# A nanobody against a Deinococcus helix-turn-helix protein

The starting design is a nanobody modelled with all three CDR loops against a helix-turn-helix domain-containing protein from Deinococcus.

Target: MKTFRPAPEDAPVMLRPSQIVKRYSLPRDRVYRAISSGELPAYDAGSPARPAFLIREAHVEAWLESLRVAPTAPRGNK

Starting nanobody: DVQLVESGGGLVQPGGSLRLSCAASGDILSFPQMGWYRQAPGKQRELVATITGIGRTYYADSVKGRFTISRDNAKNTVYLQMNSLRPEDTAVYYCNALDPGDDDGGEDYWGQGTLVTVSS

Co-folded model of the target and the binder:
């Protein structure tokens, strides 16, 4: 990995599953399950015998928002 | 830990069919790929078929058109349907699952194998 130097424009960010796990502190199994179930759209840039999944960062953020647990409101809100 | 248990092997005549099953103790959706390998006596283990977590399949040339890999997520099981069997398909068949590891490389899990014998 090069020394960090952001591009002058917003470049498309593609993440590998290991980067998603590390960046978002997610369980590895949960990330792969989301890919396999279709919750998290992915590309496969791998060989026929060995996959290499790539995910758009925007899709990770949308998927995480879909998992948000809203605060529980009291019953009978006045 | 993940355990893989193969079943469905046996003796079959040439031209016959068998369906192998691989039951996983872990969630098969969590593996980037599962597959089948085989090893005939005196030969190296060879890849037969794979299926990725997103459902893409691969087949060795020697089995294309005769074998079909599939999965049933509800039963947590991967199958190998073997049709038009030939004596050269005789081997121990092993189920395999890729564990992606920390850098998406990872290691393999293996079952103990199920014997398929194709003989007149």
């Amino acid at each position: 990995m090069k020394t960090f130097r952001p591009a002058p424009e917003d470049a498309p960010v593609m993440l590998r599953p290991s980067q998603i796990v590390k960046r978002y502190s997610l369980p590895r199994d949960r990330v792969y399950r989301a890919i396999s179930s279709g919750e998290l759209p992915a590309y496969d840039a791998g060989s026929p015998a060995r996959p290499a999944f790539l995910i758009r960062e925007a899709h990770v953020e949308a998927w995480l928002e879909s998992l948000r647990v809203a605060p529980t409101a009291p019953r009978g809100n006045k | 830990d993940v355990q893989l248990v193969e079943s469905g092997g046996g003796l079959v005549q040439p031209g016959g069919s068998l369906r192998l099953s691989c039951a996983a103790s872990g969630d098969i959706l969590s593996f980037p790929q599962m597959g089948w390998y085989r090893q005939a006596p005196g030969k190296q283990r060879e890849l037969v078929a794979t299926i990725t977590g997103i459902g893409r399949t691969y087949y060795a040339d020697s089995v294309k058109g005769r074998f079909t890999i599939s999965r049933d997520n509800a039963k947590n099981t991967v199958y190998l349907q073997m049709n038009s069997l030939r004596p050269e398909d005789t081997a121990v068949y092993y189920c395999n699952a890729l564990d992606p590891g920390d850098d998406d490389g990872g290691e393999d899990y293996w079952g103990q194998g199920t014997l398929v014998t194709v003989s007149s």

Numbering runs sequentially along each chain, not by an antibody scheme. In CDR1, Asp27 and Leu29 meet the target helix bearing Arg33 and Ser36, while Pro32 rests on target Tyr32. CDR2 lies against target Ile35, Asp44, Pro48 and Phe53. In CDR3, Asp99 and Asp102 pair with target Arg28, and Asp104 with target Arg16.

All structures and effects on binding described here are computed, not measured. Substitutions are always in the nanobody, and each variant is compared with its parent, the best design so far.

## p.Leu29Tyr and p.Asp102Ile

Together, p.Leu29Tyr and p.Asp102Ile lower predicted affinity. In CDR1, tyrosine keeps leucine's contacts with target Arg33 and Ser36. In CDR3, isoleucine gives up the salt bridge to target Arg28 and only grazes the surface. Either substitution could be responsible.

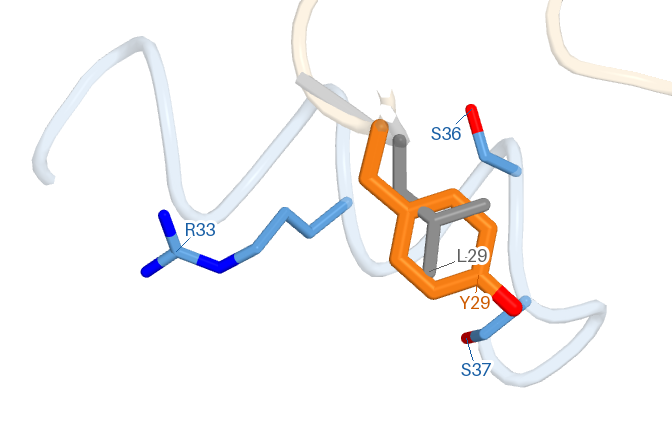
p.Leu29Tyr beside target Arg33, Ser36 and Ser37, with the old side chain gray, the new one orange and target residues blue. Only one of the repeated predictions is pictured each time, with dashes for its possible hydrogen bonds; only those that persist from model to model count as bonds in the text.

## p.Gly101Leu and p.Gly106Leu

Predicted binding is greatly improved by p.Gly101Leu with p.Gly106Leu, both in CDR3. Leu101, like the glycine, only brushes target Arg28. Position 106, previously without a lasting contact, now packs against target Arg50 and Pro51 and hydrogen-bonds to Arg50 through its backbone. Added nonpolar contact and a less flexible loop may both help, though neither substitution is tested alone. This variant becomes the parent.

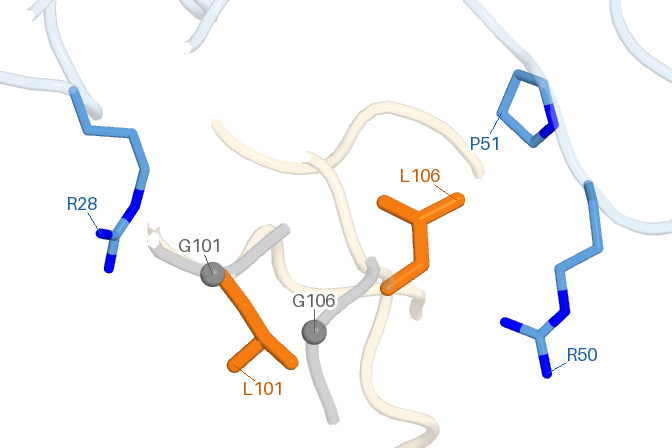
p.Gly101Leu and p.Gly106Leu with target Arg28, Arg50 and Pro51.

## p.Pro100Val and p.Asp103Lys

The CDR3 pair p.Pro100Val and p.Asp103Lys is predicted to be severely damaging. Valine keeps a backbone hydrogen bond to target Arg28 but loses proline's packing against Arg28 and Tyr32. Lys103 finds no stable partner, where aspartate skimmed target Ser18. Losing the rigid ring and adding positive charge near an arginine-rich surface are both plausible causes.

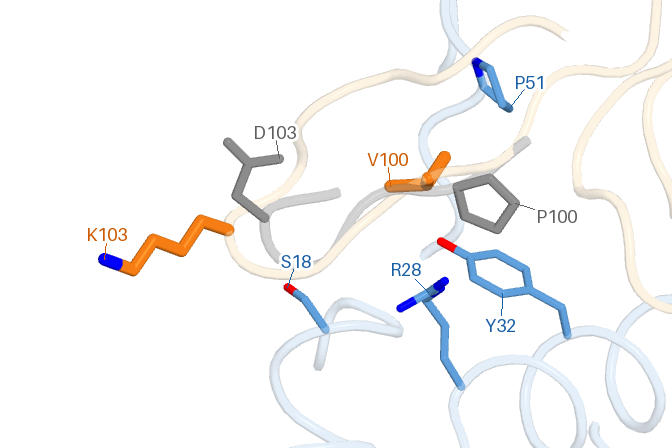
p.Pro100Val and p.Asp103Lys with target Ser18, Arg28, Tyr32 and Pro51.

## p.Pro32Val

In CDR1, p.Pro32Val is predicted to be tolerated, with no clear gain. Valine retains the packing against target Tyr32 and Phe53 and adds Pro51. Nearby, hydrogen bonds form to target Ser36 while others to Pro48 and Ala49 disappear, perhaps an even trade. The parent is kept.

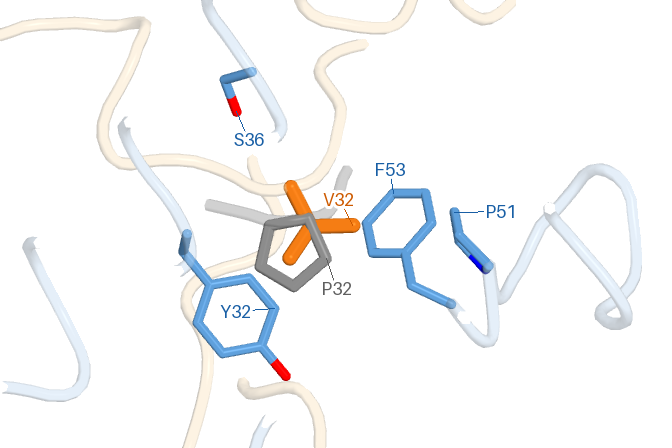
p.Pro32Val among target Tyr32, Ser36, Pro51 and Phe53.

## p.Ser30Glu

Predicted affinity decreases with p.Ser30Glu in CDR1. Serine makes only glancing contact with the target helix. Glutamate gains a salt bridge to target Arg33 but also presses against target Asp29, and that repulsion may outweigh the gain.

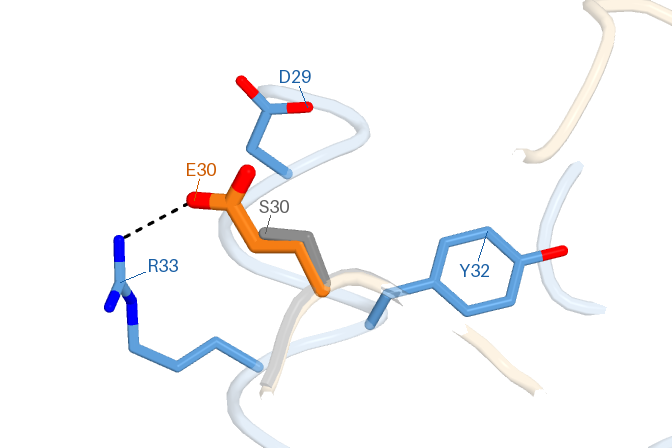
p.Ser30Glu near target Asp29, Tyr32 and Arg33.

## p.Leu29Phe

With p.Leu29Phe, predicted binding is sharply reduced. Leucine packs against target Arg33 and Ser36, whereas the variant cannot be placed reliably on the target. An aromatic ring may suit this spot poorly, although tyrosine kept these contacts in the earlier double variant.

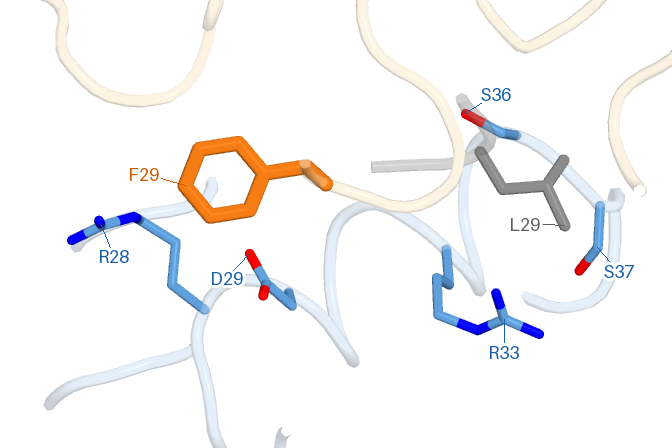
p.Leu29Phe laid onto the parent's pose, near target Arg33, Ser36 and Ser37.

## p.Ser30Asp

Predicted affinity is much lower for p.Ser30Asp. The model settles on no convincing complex. Like glutamate, aspartate would bring negative charge toward target Asp29, and it may be too short for a compensating bridge to target Arg33.

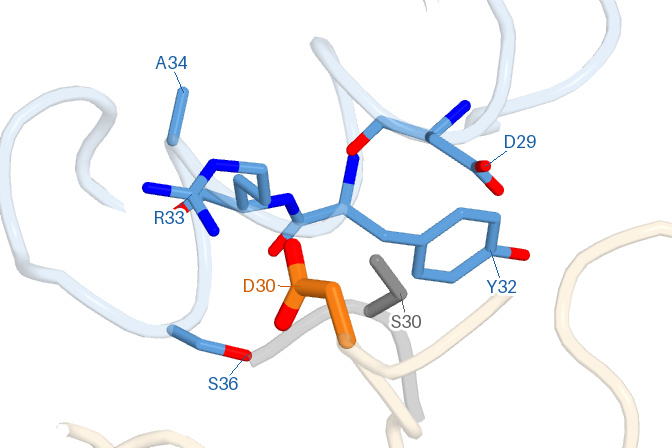
p.Ser30Asp overlaid on the parent's pose, near target Asp29, Tyr32 and Arg33.

## p.Arg56Glu

The CDR2 substitution p.Arg56Glu is predicted to be highly damaging. In the parent, arginine hydrogen-bonds to the backbone of target Asp44. The variant's placement is uncertain, but glutamate could not donate that bond and would face another acid.

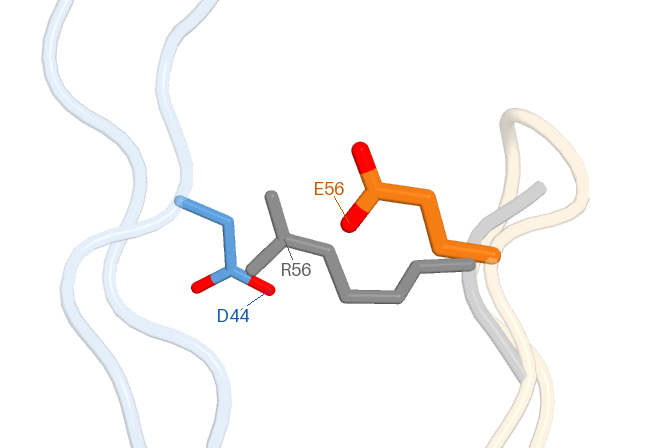
p.Arg56Glu superimposed on the parent's pose, beside target Asp44.

## p.Gln33Glu

Predicted affinity decreases steeply with p.Gln33Glu in CDR1. Glutamine packs against target Pro51 and hydrogen-bonds to the backbone of target Pro48 and Ala49. Glutamate has nearly the same shape but lacks the amide donor, which may explain why no dependable binding mode emerges.

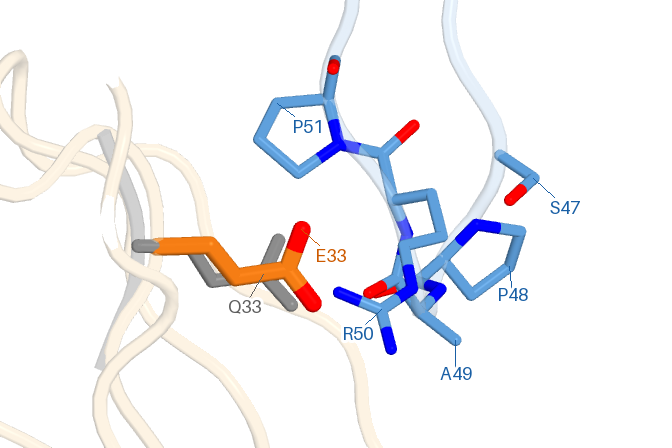
p.Gln33Glu laid onto the parent's pose, along target Ser47 to Pro51.

## p.Asp104Asn and p.Asp108Glu

Combining p.Asp104Asn and p.Asp108Glu in CDR3 greatly reduces predicted binding. In the parent, Asp104 bridges to target Arg16 and hydrogen-bonds to Ser18, while Asp108 pairs with target Arg50. The variant has no trustworthy modelled arrangement. Removing one charge or displacing the other could each disturb these pairings.

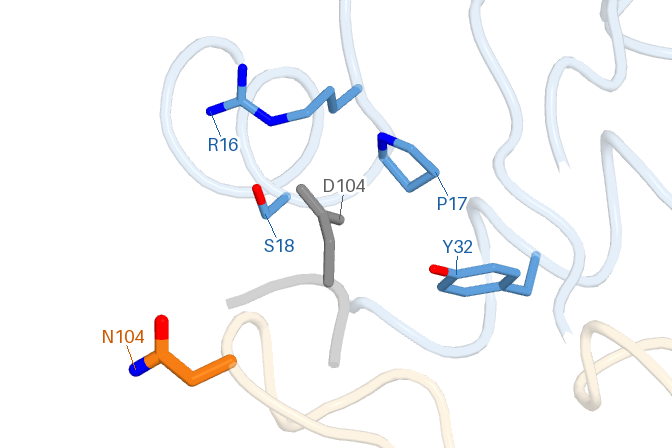
p.Asp104Asn overlaid on the parent's pose, near target Arg16, Pro17, Ser18 and Tyr32.

## p.Tyr58Asn

Predicted binding is essentially unchanged by p.Tyr58Asn in CDR2. Asparagine still touches target Pro48, suggesting that the aromatic ring is dispensable. A few contacts shift elsewhere, and the parent stays.

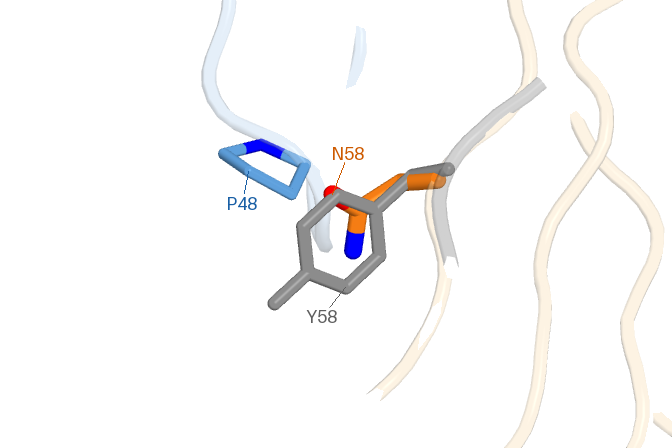
p.Tyr58Asn beside target Pro48.

## p.Arg56Ile

For p.Arg56Ile, predicted affinity is far lower. Again the complex cannot be modelled with confidence. Isoleucine adds no negative charge, so repulsion alone cannot explain both results at this position. Losing arginine's long, positively charged hydrogen-bond donor near target Asp44 fits both.

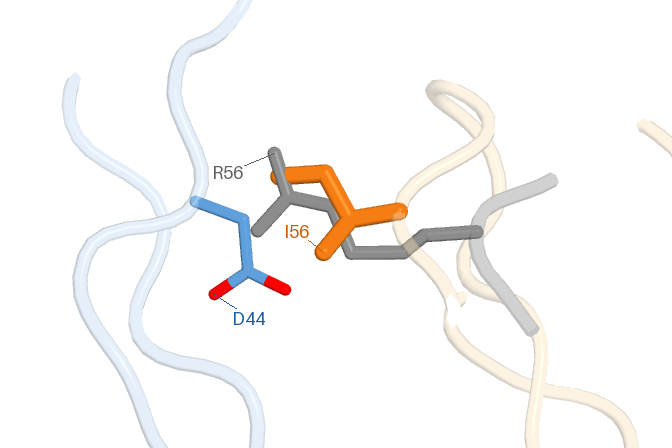
p.Arg56Ile near target Asp44.

## p.Asp99Leu

In CDR3, p.Asp99Leu is predicted to be advantageous. Asp99 no longer holds its original salt bridge to target Arg28 in the parent, and leucine makes no persistent target contact either. Contacts therefore do not explain the gain, which might arise within the loop. The substitution is carried forward.

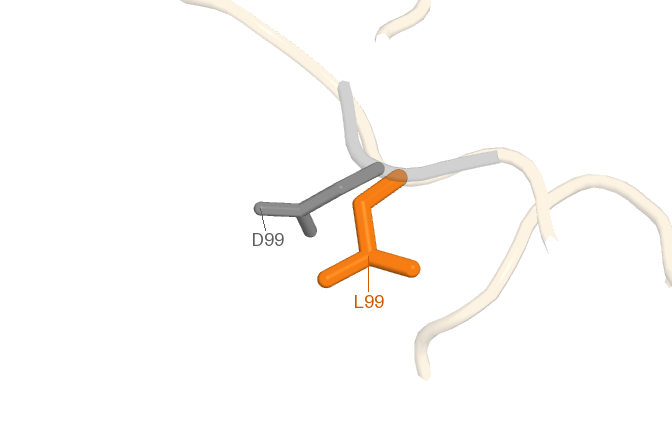
p.Asp99Leu, with no target residue close enough to be drawn.

## p.Leu98Ile and p.Glu107Asp

Predicted binding is reduced by p.Leu98Ile with p.Glu107Asp in CDR3. Packing at position 98 moves from target Arg50 to Pro51, and the shorter acid loses its faint contact with Arg50. Nanobody Leu106 also loses its backbone hydrogen bond to that arginine. A looser hold on Arg50 is a likely cause, attributable to neither substitution alone.

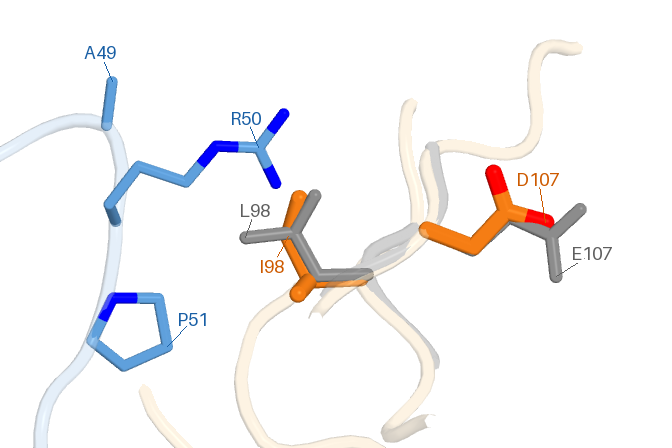
p.Leu98Ile and p.Glu107Asp with target Ala49, Arg50 and Pro51.

## p.Pro32Trp

Predicted affinity increases with p.Pro32Trp. Proline touches target Tyr32 and Phe53; tryptophan also reaches target Pro17, Ile35 and Ser36 and hydrogen-bonds to the Tyr32 backbone. Although CDR2 loses some contacts, the indole appears to fill a largely hydrophobic patch that proline and valine only partly cover. This variant is the new parent.

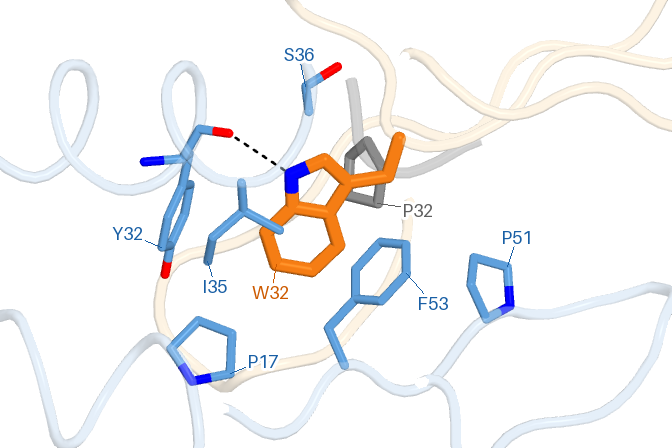
p.Pro32Trp among target Pro17, Tyr32, Ile35, Ser36, Pro51 and Phe53.

## p.Asp104Trp

The substitution p.Asp104Trp is predicted to be very damaging. Tryptophan still packs against target Arg16, but the salt bridge and the hydrogen bonds to target Ser18 vanish. Together with the earlier asparagine-containing variant, this suggests that the site needs a carboxylate.

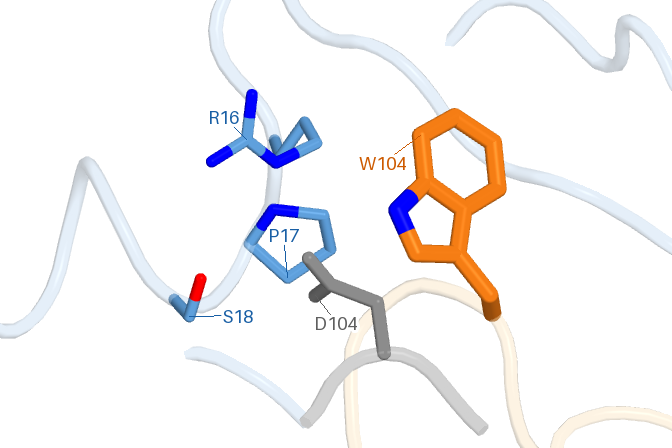
p.Asp104Trp beside target Arg16, Pro17 and Ser18.

## p.Asp102Trp

Predicted affinity is about the same with p.Asp102Trp. The salt bridge to target Arg28 gives way to packing against that arginine, and the ring may compensate for the lost charge. Asp102 is retained.

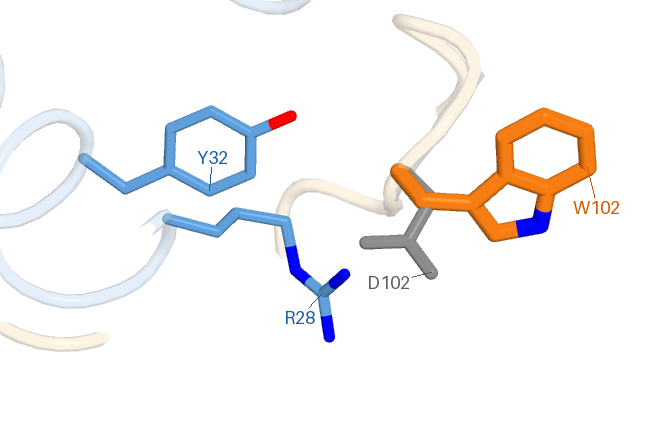
p.Asp102Trp near target Arg28 and Tyr32.

## p.Ile54Val

In CDR2, p.Ile54Val is predicted to be tolerated, without benefit. Both residues form a backbone-to-backbone hydrogen bond with target Ser36, which presumably makes the missing carbon unimportant. Ile54 remains.

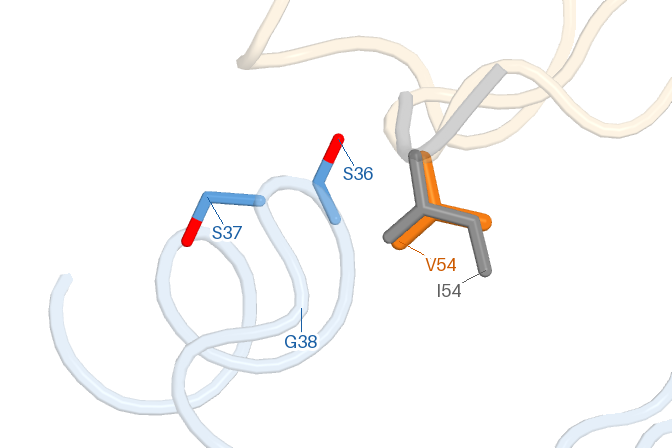
p.Ile54Val beside target Ser36, Ser37 and Gly38.

## What the predictions favor

The best design carries p.Pro32Trp, p.Asp99Leu, p.Gly101Leu and p.Gly106Leu. Its interface is modelled with confidence, and its predicted affinity is much higher than that of the starting design.

Final nanobody: DVQLVESGGGLVQPGGSLRLSCAASGDILSFWQMGWYRQAPGKQRELVATITGIGRTYYADSVKGRFTISRDNAKNTVYLQMNSLRPEDTAVYYCNALLPLDDDGLEDYWGQGTLVTVSS

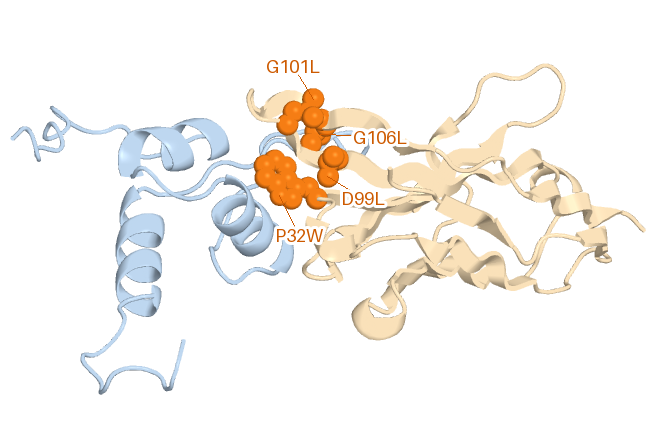
The final complex, with the target pale blue, the nanobody pale orange and side chains that differ from the start as orange spheres.

The predictions favor a large aromatic residue at nanobody position 32, covering the patch around target Tyr32, Ile35 and Phe53. They also favor leucines at 101 and 106 as a pair, the latter against target Arg50 and Pro51, and leucine at 99 for reasons the contacts leave open.

Three polar nanobody residues appear to anchor the interface: the Gln33 amide at the backbone of target Pro48 and Ala49, the positive Arg56 at target Asp44, and the Asp104 carboxylate at target Arg16 and Ser18. Leu29 is best kept, as are Leu98, Pro100 and the acids at 103, 107 and 108, though these five are altered only in pairs. Positions 54, 58 and 102 each tolerate an alternative.

The changes to avoid are an acid at nanobody position 30, next to target Asp29, an aromatic ring at position 29, and any substitution that strips a polar anchor of its charge or hydrogen bonds.